The target is an archaeal transposase IS200-like domain-containing protein.

Target sequence: MDLRSYNHGYGQLCYHIVSTPKYRFDIFRDCEIKSACERIFREIAKANGFVIHELQVMPDHFHLFVGFGPNTCPSKVIRLFKGISARKLFQEFPRIRRRLWGGHFWSRGKFFRSVGNVTADTVKHYIANSQGDWMGILKAEEVLVKQSDSQTTLRDFAA

Starting minibinder: QSIRERVREAAEESDDEDIRMYYAYLHDLFFEGDYGDEGETEDDKAEEIIELLLMFTDDPEDIEALERILRSQ

A model of the two together, with the target as the first chain:
Amino acid sequence: MDLRSYNHGYGQLCYHIVSTPKYRFDIFRDCEIKSACERIFREIAKANGFVIHELQVMPDHFHLFVGFGPNTCPSKVIRLFKGISARKLFQEFPRIRRRLWGGHFWSRGKFFRSVGNVTADTVKHYIANSQGDWMGILKAEEVLVKQSDSQTTLRDFAA
Amino acid sequence: QSIRERVREAAEESDDEDIRMYYAYLHDLFFEGDYGDEGETEDDKAEEIIELLLMFTDDPEDIEALERILRSQ
């Protein structure tokens, strides 16, 4: 997706979104859970009229490149993906609760930025150029959660 | 009484533990994280929470309570 696709009369905005499972657990090393997350994200997009240009689910985070209409704000899009997918993943895979027993699948933090052309090369470019940004933001959120909860360390959950 | 407070009361009074737990997650996601854009109010986010709760509840009493909040708008 590029800025010209946004201007083709469809009125779509395109954003690169990154988030992590709570405590940055590498839950997506489980291929069944990874595949379900991908399916659920596509279902969410279809139900809401969003266009997924690219989705890469890594062991401990995802990169979502998604287009949506100008009347929908990016924060709402992110809340829909996180809110719906968390519920469905816990329902489909009860074993997740053993690692994420508080009922929170995703971390509080988010990274997003508007993007233009979404091709194989630009996806690599966006991921590379944002890595410091989203890692810093999401890591700071996990530290704040640990301090507020007075629970096990972030390393114990992230490992 | 705000929409946010009315949603909290309806969800926390639910007999369904799954709804109570899901509301706790949504509350954290919507209000304890940095999940707002310019022009979004707490009432807007509270209405979105109601829509999500309705998507996943089958309890007629919970449905009626949540829909009553929406109708009062």

All structures and outcomes here are computed predictions for the binding interface, and none has been measured.

Step 1 is Y35W+K45Y, and predicted binding is down. Binder Trp35 rests against target Ser75, where the tyrosine only grazed target Lys110, while Tyr45 lies against target Arg79 as the lysine did. These contacts don't explain the loss. The starting sequence remains the working design.

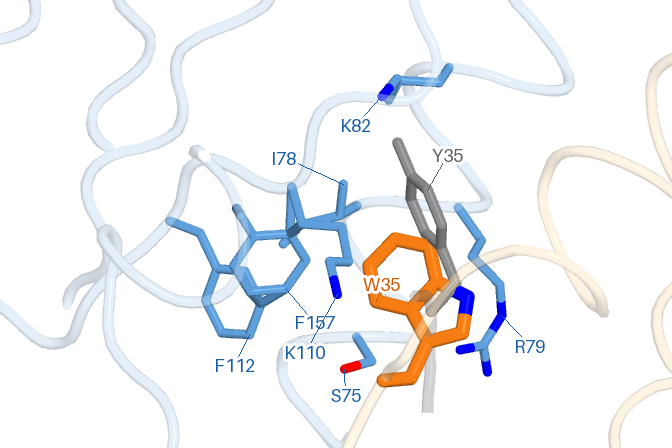
Y35W near target Ser75, Arg79 and Lys110, with the old side chain gray, the new one orange and target residues blue. Throughout, dashed lines are the polar contacts of just the one model drawn; the text goes by what most predictions agree on, which may be fewer bonds.

Step 2, M21E+E40Y, is predicted to engage the target more strongly. In the binder's second helix, Met21 had no steady partner, whereas Glu21 forms a salt bridge with target Arg97, packs against Gly102 and Gly103, and hydrogen-bonds to the Gly103 backbone. In the binder's loop, Tyr40 trades a salt bridge with target Arg79 for packing against Cys73 and Lys76. Arg79 also loses its bridge to binder Glu48 and bonds to the backbone of binder Leu29 and Phe30. Either substitution could supply the gain, and both carry forward.

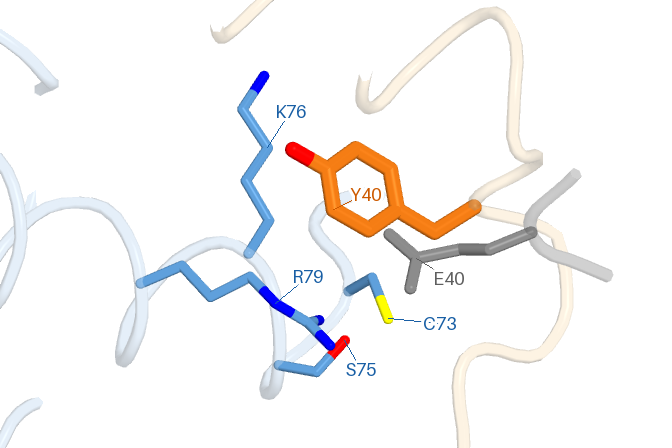
E40Y beside target Cys73, Lys76 and Arg79.

Step 3, D28S+F30R+D34W+Y40W, is computed to be strongly unfavorable, with no reliable binding arrangement. Plausibly, Ser28 sacrifices the aspartate's salt bridge to target Arg108, and Arg30 brings positive charge to where phenylalanine lay against target Arg79. The tryptophans may also crowd the binder's loop.

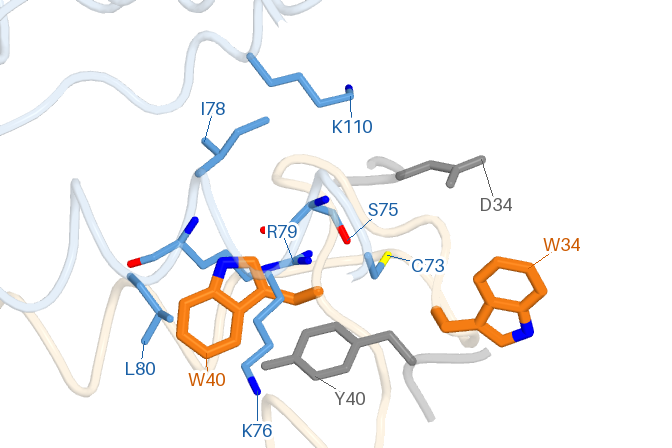
Y40W and D34W laid onto the earlier pose, near target Cys73, Lys76 and Lys110.

With Y22F+Y40L in step 4, predicted binding drops sharply, and the binder cannot be placed with confidence. Phe22 lacks the hydroxyl that bonded to the backbone of target Gly83, and Leu40 replaces the ring lying against target Cys73 and Lys76. This step cannot separate the two.

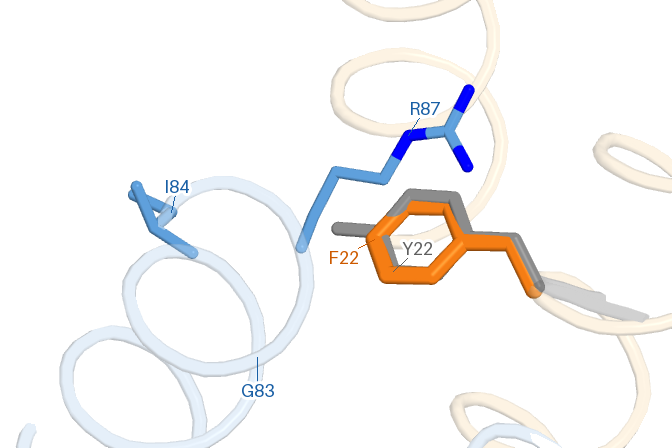
Y22F overlaid on the earlier pose, with target Gly83, Ile84 and Arg87.

For step 5, E32S+K45F, expected affinity falls steeply. Binder Glu32 lay against target Arg108, and Lys45 sat near the like-charged target Arg79. Removing that repulsion sounds helpful, but losing an acid or adding a bulky ring may cost more. There is no trustworthy pose to check.

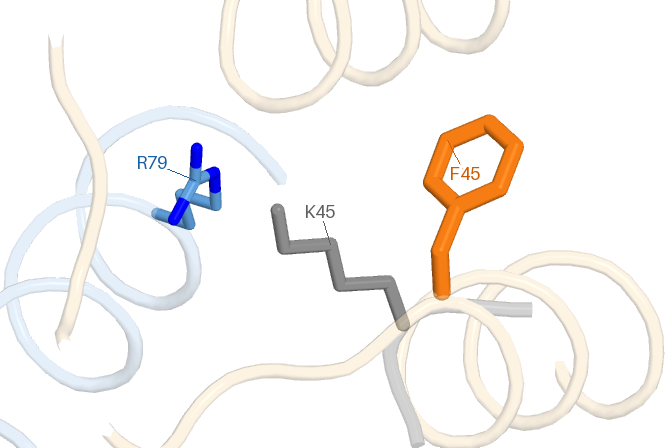
K45F superimposed on the earlier pose, next to target Arg79.

Swapping in D18E+G33E at step 6 gives a stronger predicted binder. Asp18 only brushed target Arg87, and glutamate, one methylene longer, reaches it for a salt bridge. Where Gly33 had no steady contact, Glu33 pairs with target Lys82, packs against Arg108 and bonds through its backbone to Arg79. Both acids appear to suit this basic surface, and both join the working design.

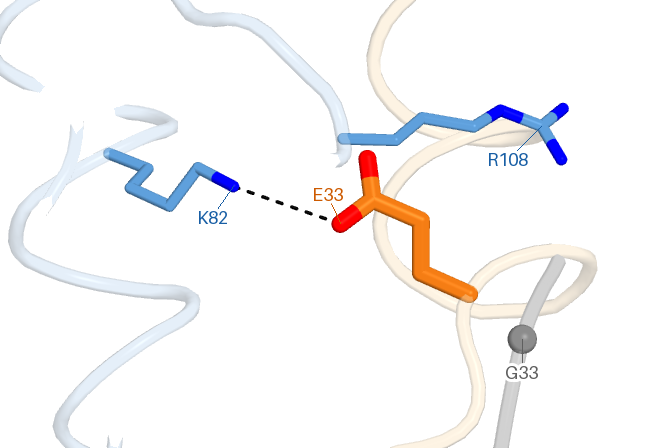
G33E with target Lys82 and Arg108.

The call for step 7, E18D+E33D+Y40E+E61R, is that modelled binding is down. The shorter Asp18 loses its bridge to target Arg87, and Asp33 pairs with target Arg108 instead of Lys82. Glu40 bridges to target Arg79 again, while the backbone bonds from binder positions 29, 30 and 33 to that arginine disappear. Binder Arg61 makes no steady contact.

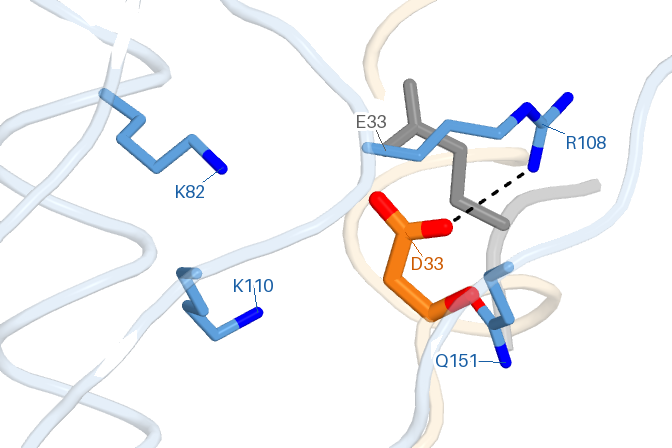
E33D among target Lys82, Arg108 and Lys110.

Step 8, S2T+Y22F, is predicted to engage the target about as strongly as the working design, and is not adopted. Binder position 2 stays out of contact. Phe22 loses the bond to target Gly83 but still leans on Arg87. The hydroxyl therefore looks dispensable here, which casts suspicion on Y40L in step 4.

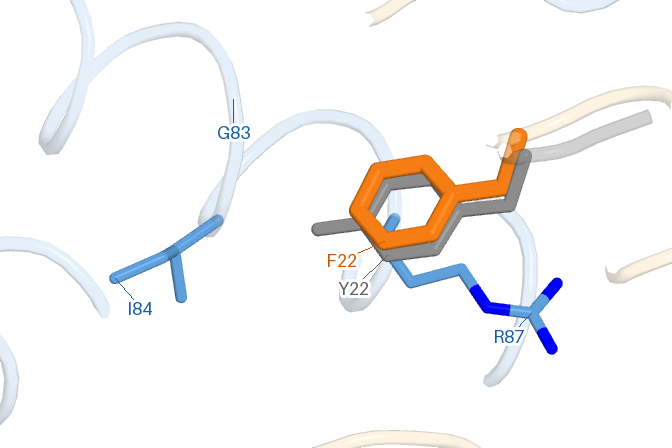
Y22F beside target Gly83, Ile84 and Arg87.

The computed effect of step 9, E18A+L29A, is very unfavorable, and no dependable complex emerges. Alanine can reproduce neither Glu18's bridge to target Arg87 nor Leu29's packing against target Arg79 and Lys82, so either truncation could be responsible.

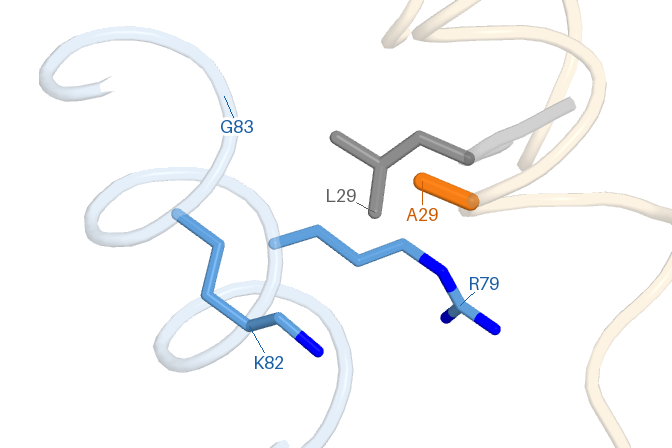
L29A near target Arg79, Lys82 and Gly83.

Given E32M+E33D+Y35F+D37E in step 10, predicted binding drops. Met32 adds a backbone bond to target Arg108, Glu37 keeps the aspartate's partners, and Phe35 retains its packing and adds target Phe112. However, target Lys82 loses both its salt bridge from binder Glu33 and its hydrogen bond from binder Tyr35, a likely source of the decline.

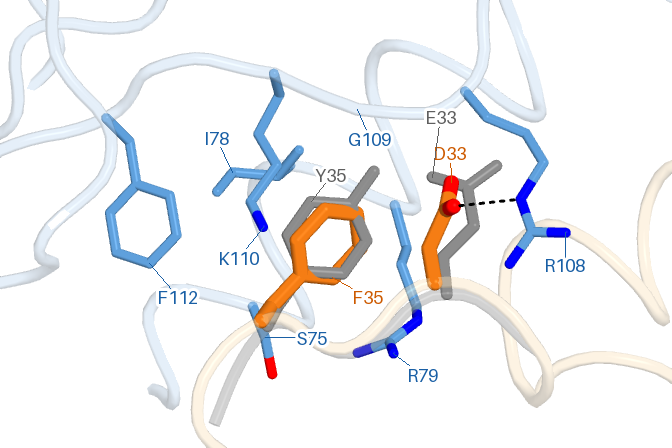
Y35F and E33D with target Ile78, Arg108, Lys110 and Phe112.

For step 11, Q1M+E38G+Y40E+L52I, expected affinity falls. Binder Met1 and Gly38 have no steady partners, and Ile52 touches target Leu80 as well as Ile84. Glu40 gives up target Cys73 and bridges to Arg79, which loses backbone bonds from binder Phe30 and Glu33. Binder Asp37 also loses its bond to target Ser75, suggesting a less well seated loop.

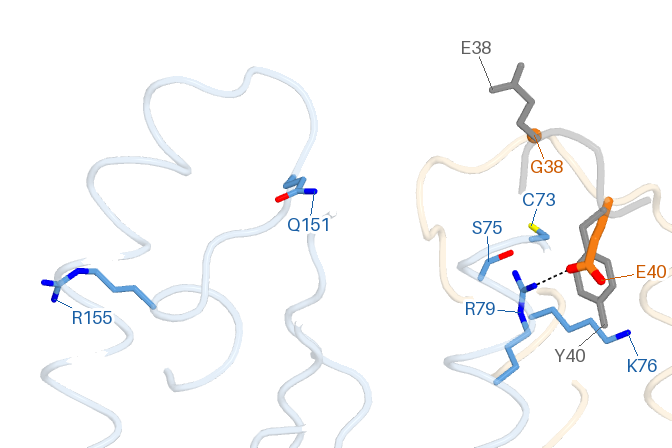
Y40E and E38G near target Cys73, Ser75, Lys76 and Arg79.

Introducing Y22H+L52F at step 12 leaves a much weaker predicted binder. His22 keeps contact with target Arg87 but loses the Gly83 bond, a loss tolerated in step 8. Phe52 spreads across target Leu80, Gly83 and Ile84, while binder Glu21 loses contacts with target Gly102 and Gly103, and binder Tyr40 leaves target Lys76. The larger ring may be shifting the binder, though histidine could contribute.

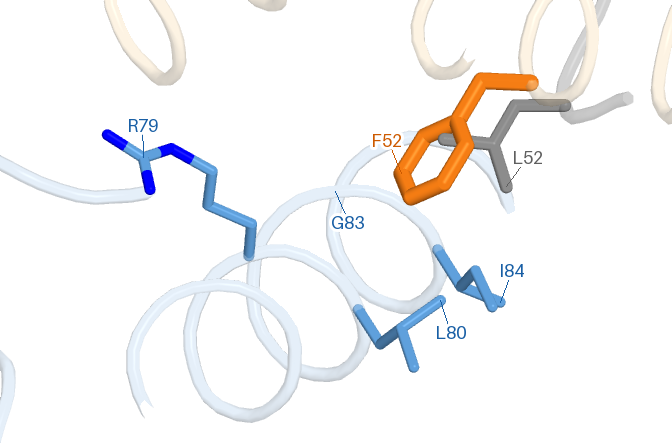
L52F beside target Leu80, Gly83 and Ile84.

Step 13 is G36D+Y40E, and computed binding is down. Binder Asp36 only skims target Phe112. Glu40 exchanges packing against target Lys76 for the Arg79 bridge, and the backbone bonds from binder Leu29, Phe30 and Glu33 vanish. The glutamate may be competing with the binder's own backbone for that arginine.

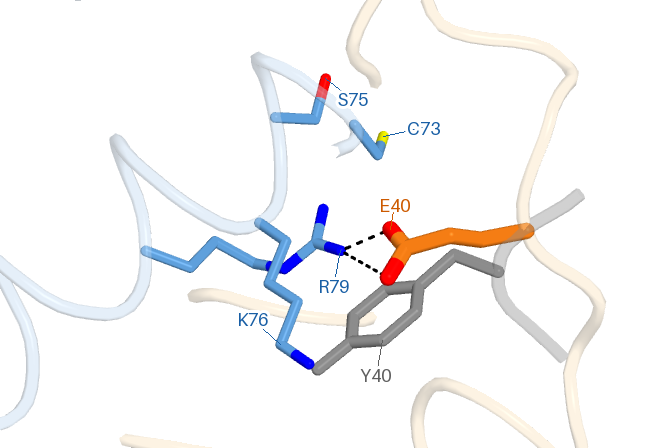
Y40E with target Cys73, Lys76 and Arg79.

Step 14, F30Y+E32P, is predicted to engage the target far less strongly, with no convincing placement. Proline lacks a backbone NH and may distort the end of the binder's second helix, while Tyr30 adds a hydroxyl to a ring that lay against target Arg79. Neither explanation is tested alone.

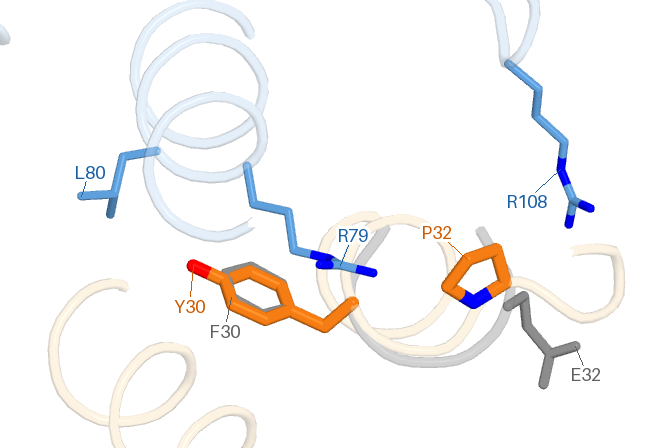
F30Y and E32P laid onto the earlier pose, near target Arg79, Leu80 and Arg108.

Step 15, E21Q+G36E+Y40E+M55Q, is modelled as unfavorable. Neutral Gln21 loses the bridge to target Arg97 and the hold on Gly102 and Gly103. Polar Gln55 scarcely reaches target Ile84, where methionine packed, and binder Glu36 finds no partner. Glu40 again pairs with target Arg79, while binder Asp37 loses both that arginine and target Ser75.

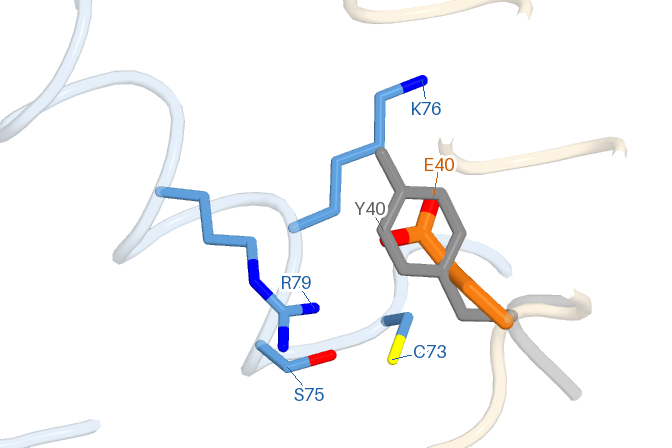
Y40E alongside target Cys73, Ser75, Lys76 and Arg79.

With G36D+E38V+E48D+E51R in step 16, predicted binding rises. Binder Asp48 keeps the salt bridge to target Lys76 but stops packing against Leu80. Binder Asp36 and Val38 make only glancing contact, and Arg51 has no steady partner. The contacts don't account for the gain, but all four substitutions enter the working design.

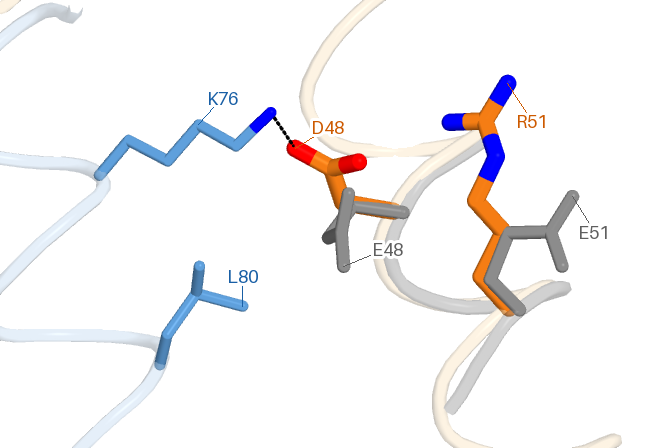
E48D and E51R with target Lys76 and Leu80.

For step 17, E21A+F30Y+E33D+Y40E, expected affinity falls a long way. Ala21 abandons target Arg97, Gly102 and Gly103, and Asp33 pairs with target Lys110 instead of Lys82. Glu40 bridges to target Arg79 as binder positions 30 and 33 lose their backbone bonds to it. These losses probably add up.

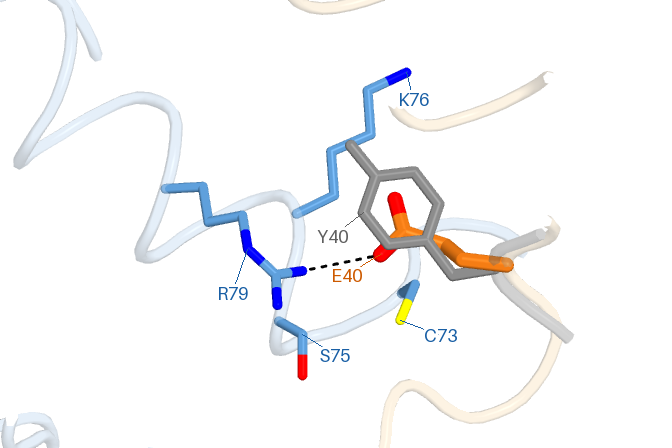
Y40E near target Cys73, Lys76 and Arg79, with the old binder laid onto the new pose.

The best design comes from step 16 and carries D18E+M21E+G33E+G36D+E38V+E40Y+E48D+E51R. It is predicted to bind far better than the start, with a confidently modelled interface.

Final sequence: QSIRERVREAAEESDDEEIREYYAYLHDLFFEEDYDDVGYTEDDKAEDIIRLLLMFTDDPEDIEALERILRSQ

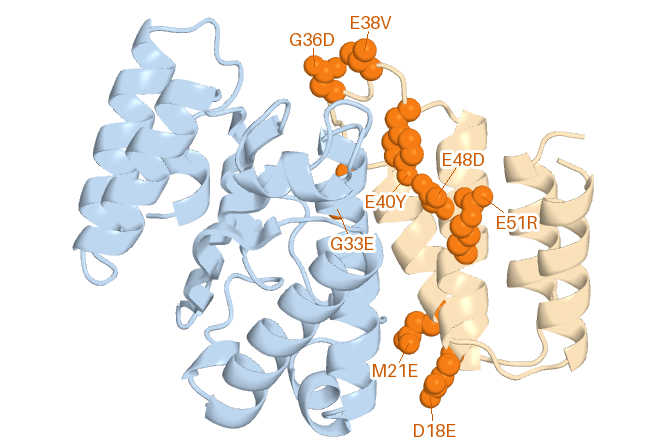
The final complex, with the target pale blue, the binder pale orange and side chains that differ from the start as orange spheres.

Against this target, the predictions favor acids that reach particular basic side chains: glutamates at binder positions 18, 21 and 33 for target Arg87, Arg97 and Lys82, supported by aspartates at 28, 37 and 48 for target Arg108, Arg79 and Lys76. They also favor keeping binder Leu29, Phe30 and Tyr35 around target Arg79, tyrosine or phenylalanine at 22 against target Arg87, and tyrosine at 40 against target Cys73 and Lys76. Binder Leu52 and Met55 provide hydrophobic cover for target Ile84. Binder Tyr25 also sits in the interface but is never varied.

The things to avoid are inferred from combined substitutions: shortening the acids at 18 and 33, neutralizing 21, and placing proline at 32 or an aromatic ring at 45 or 52. Every variant restoring glutamate at 40 is also predicted to be weaker despite gaining a salt bridge, which suggests judging a new charge pair by the contacts it displaces as well.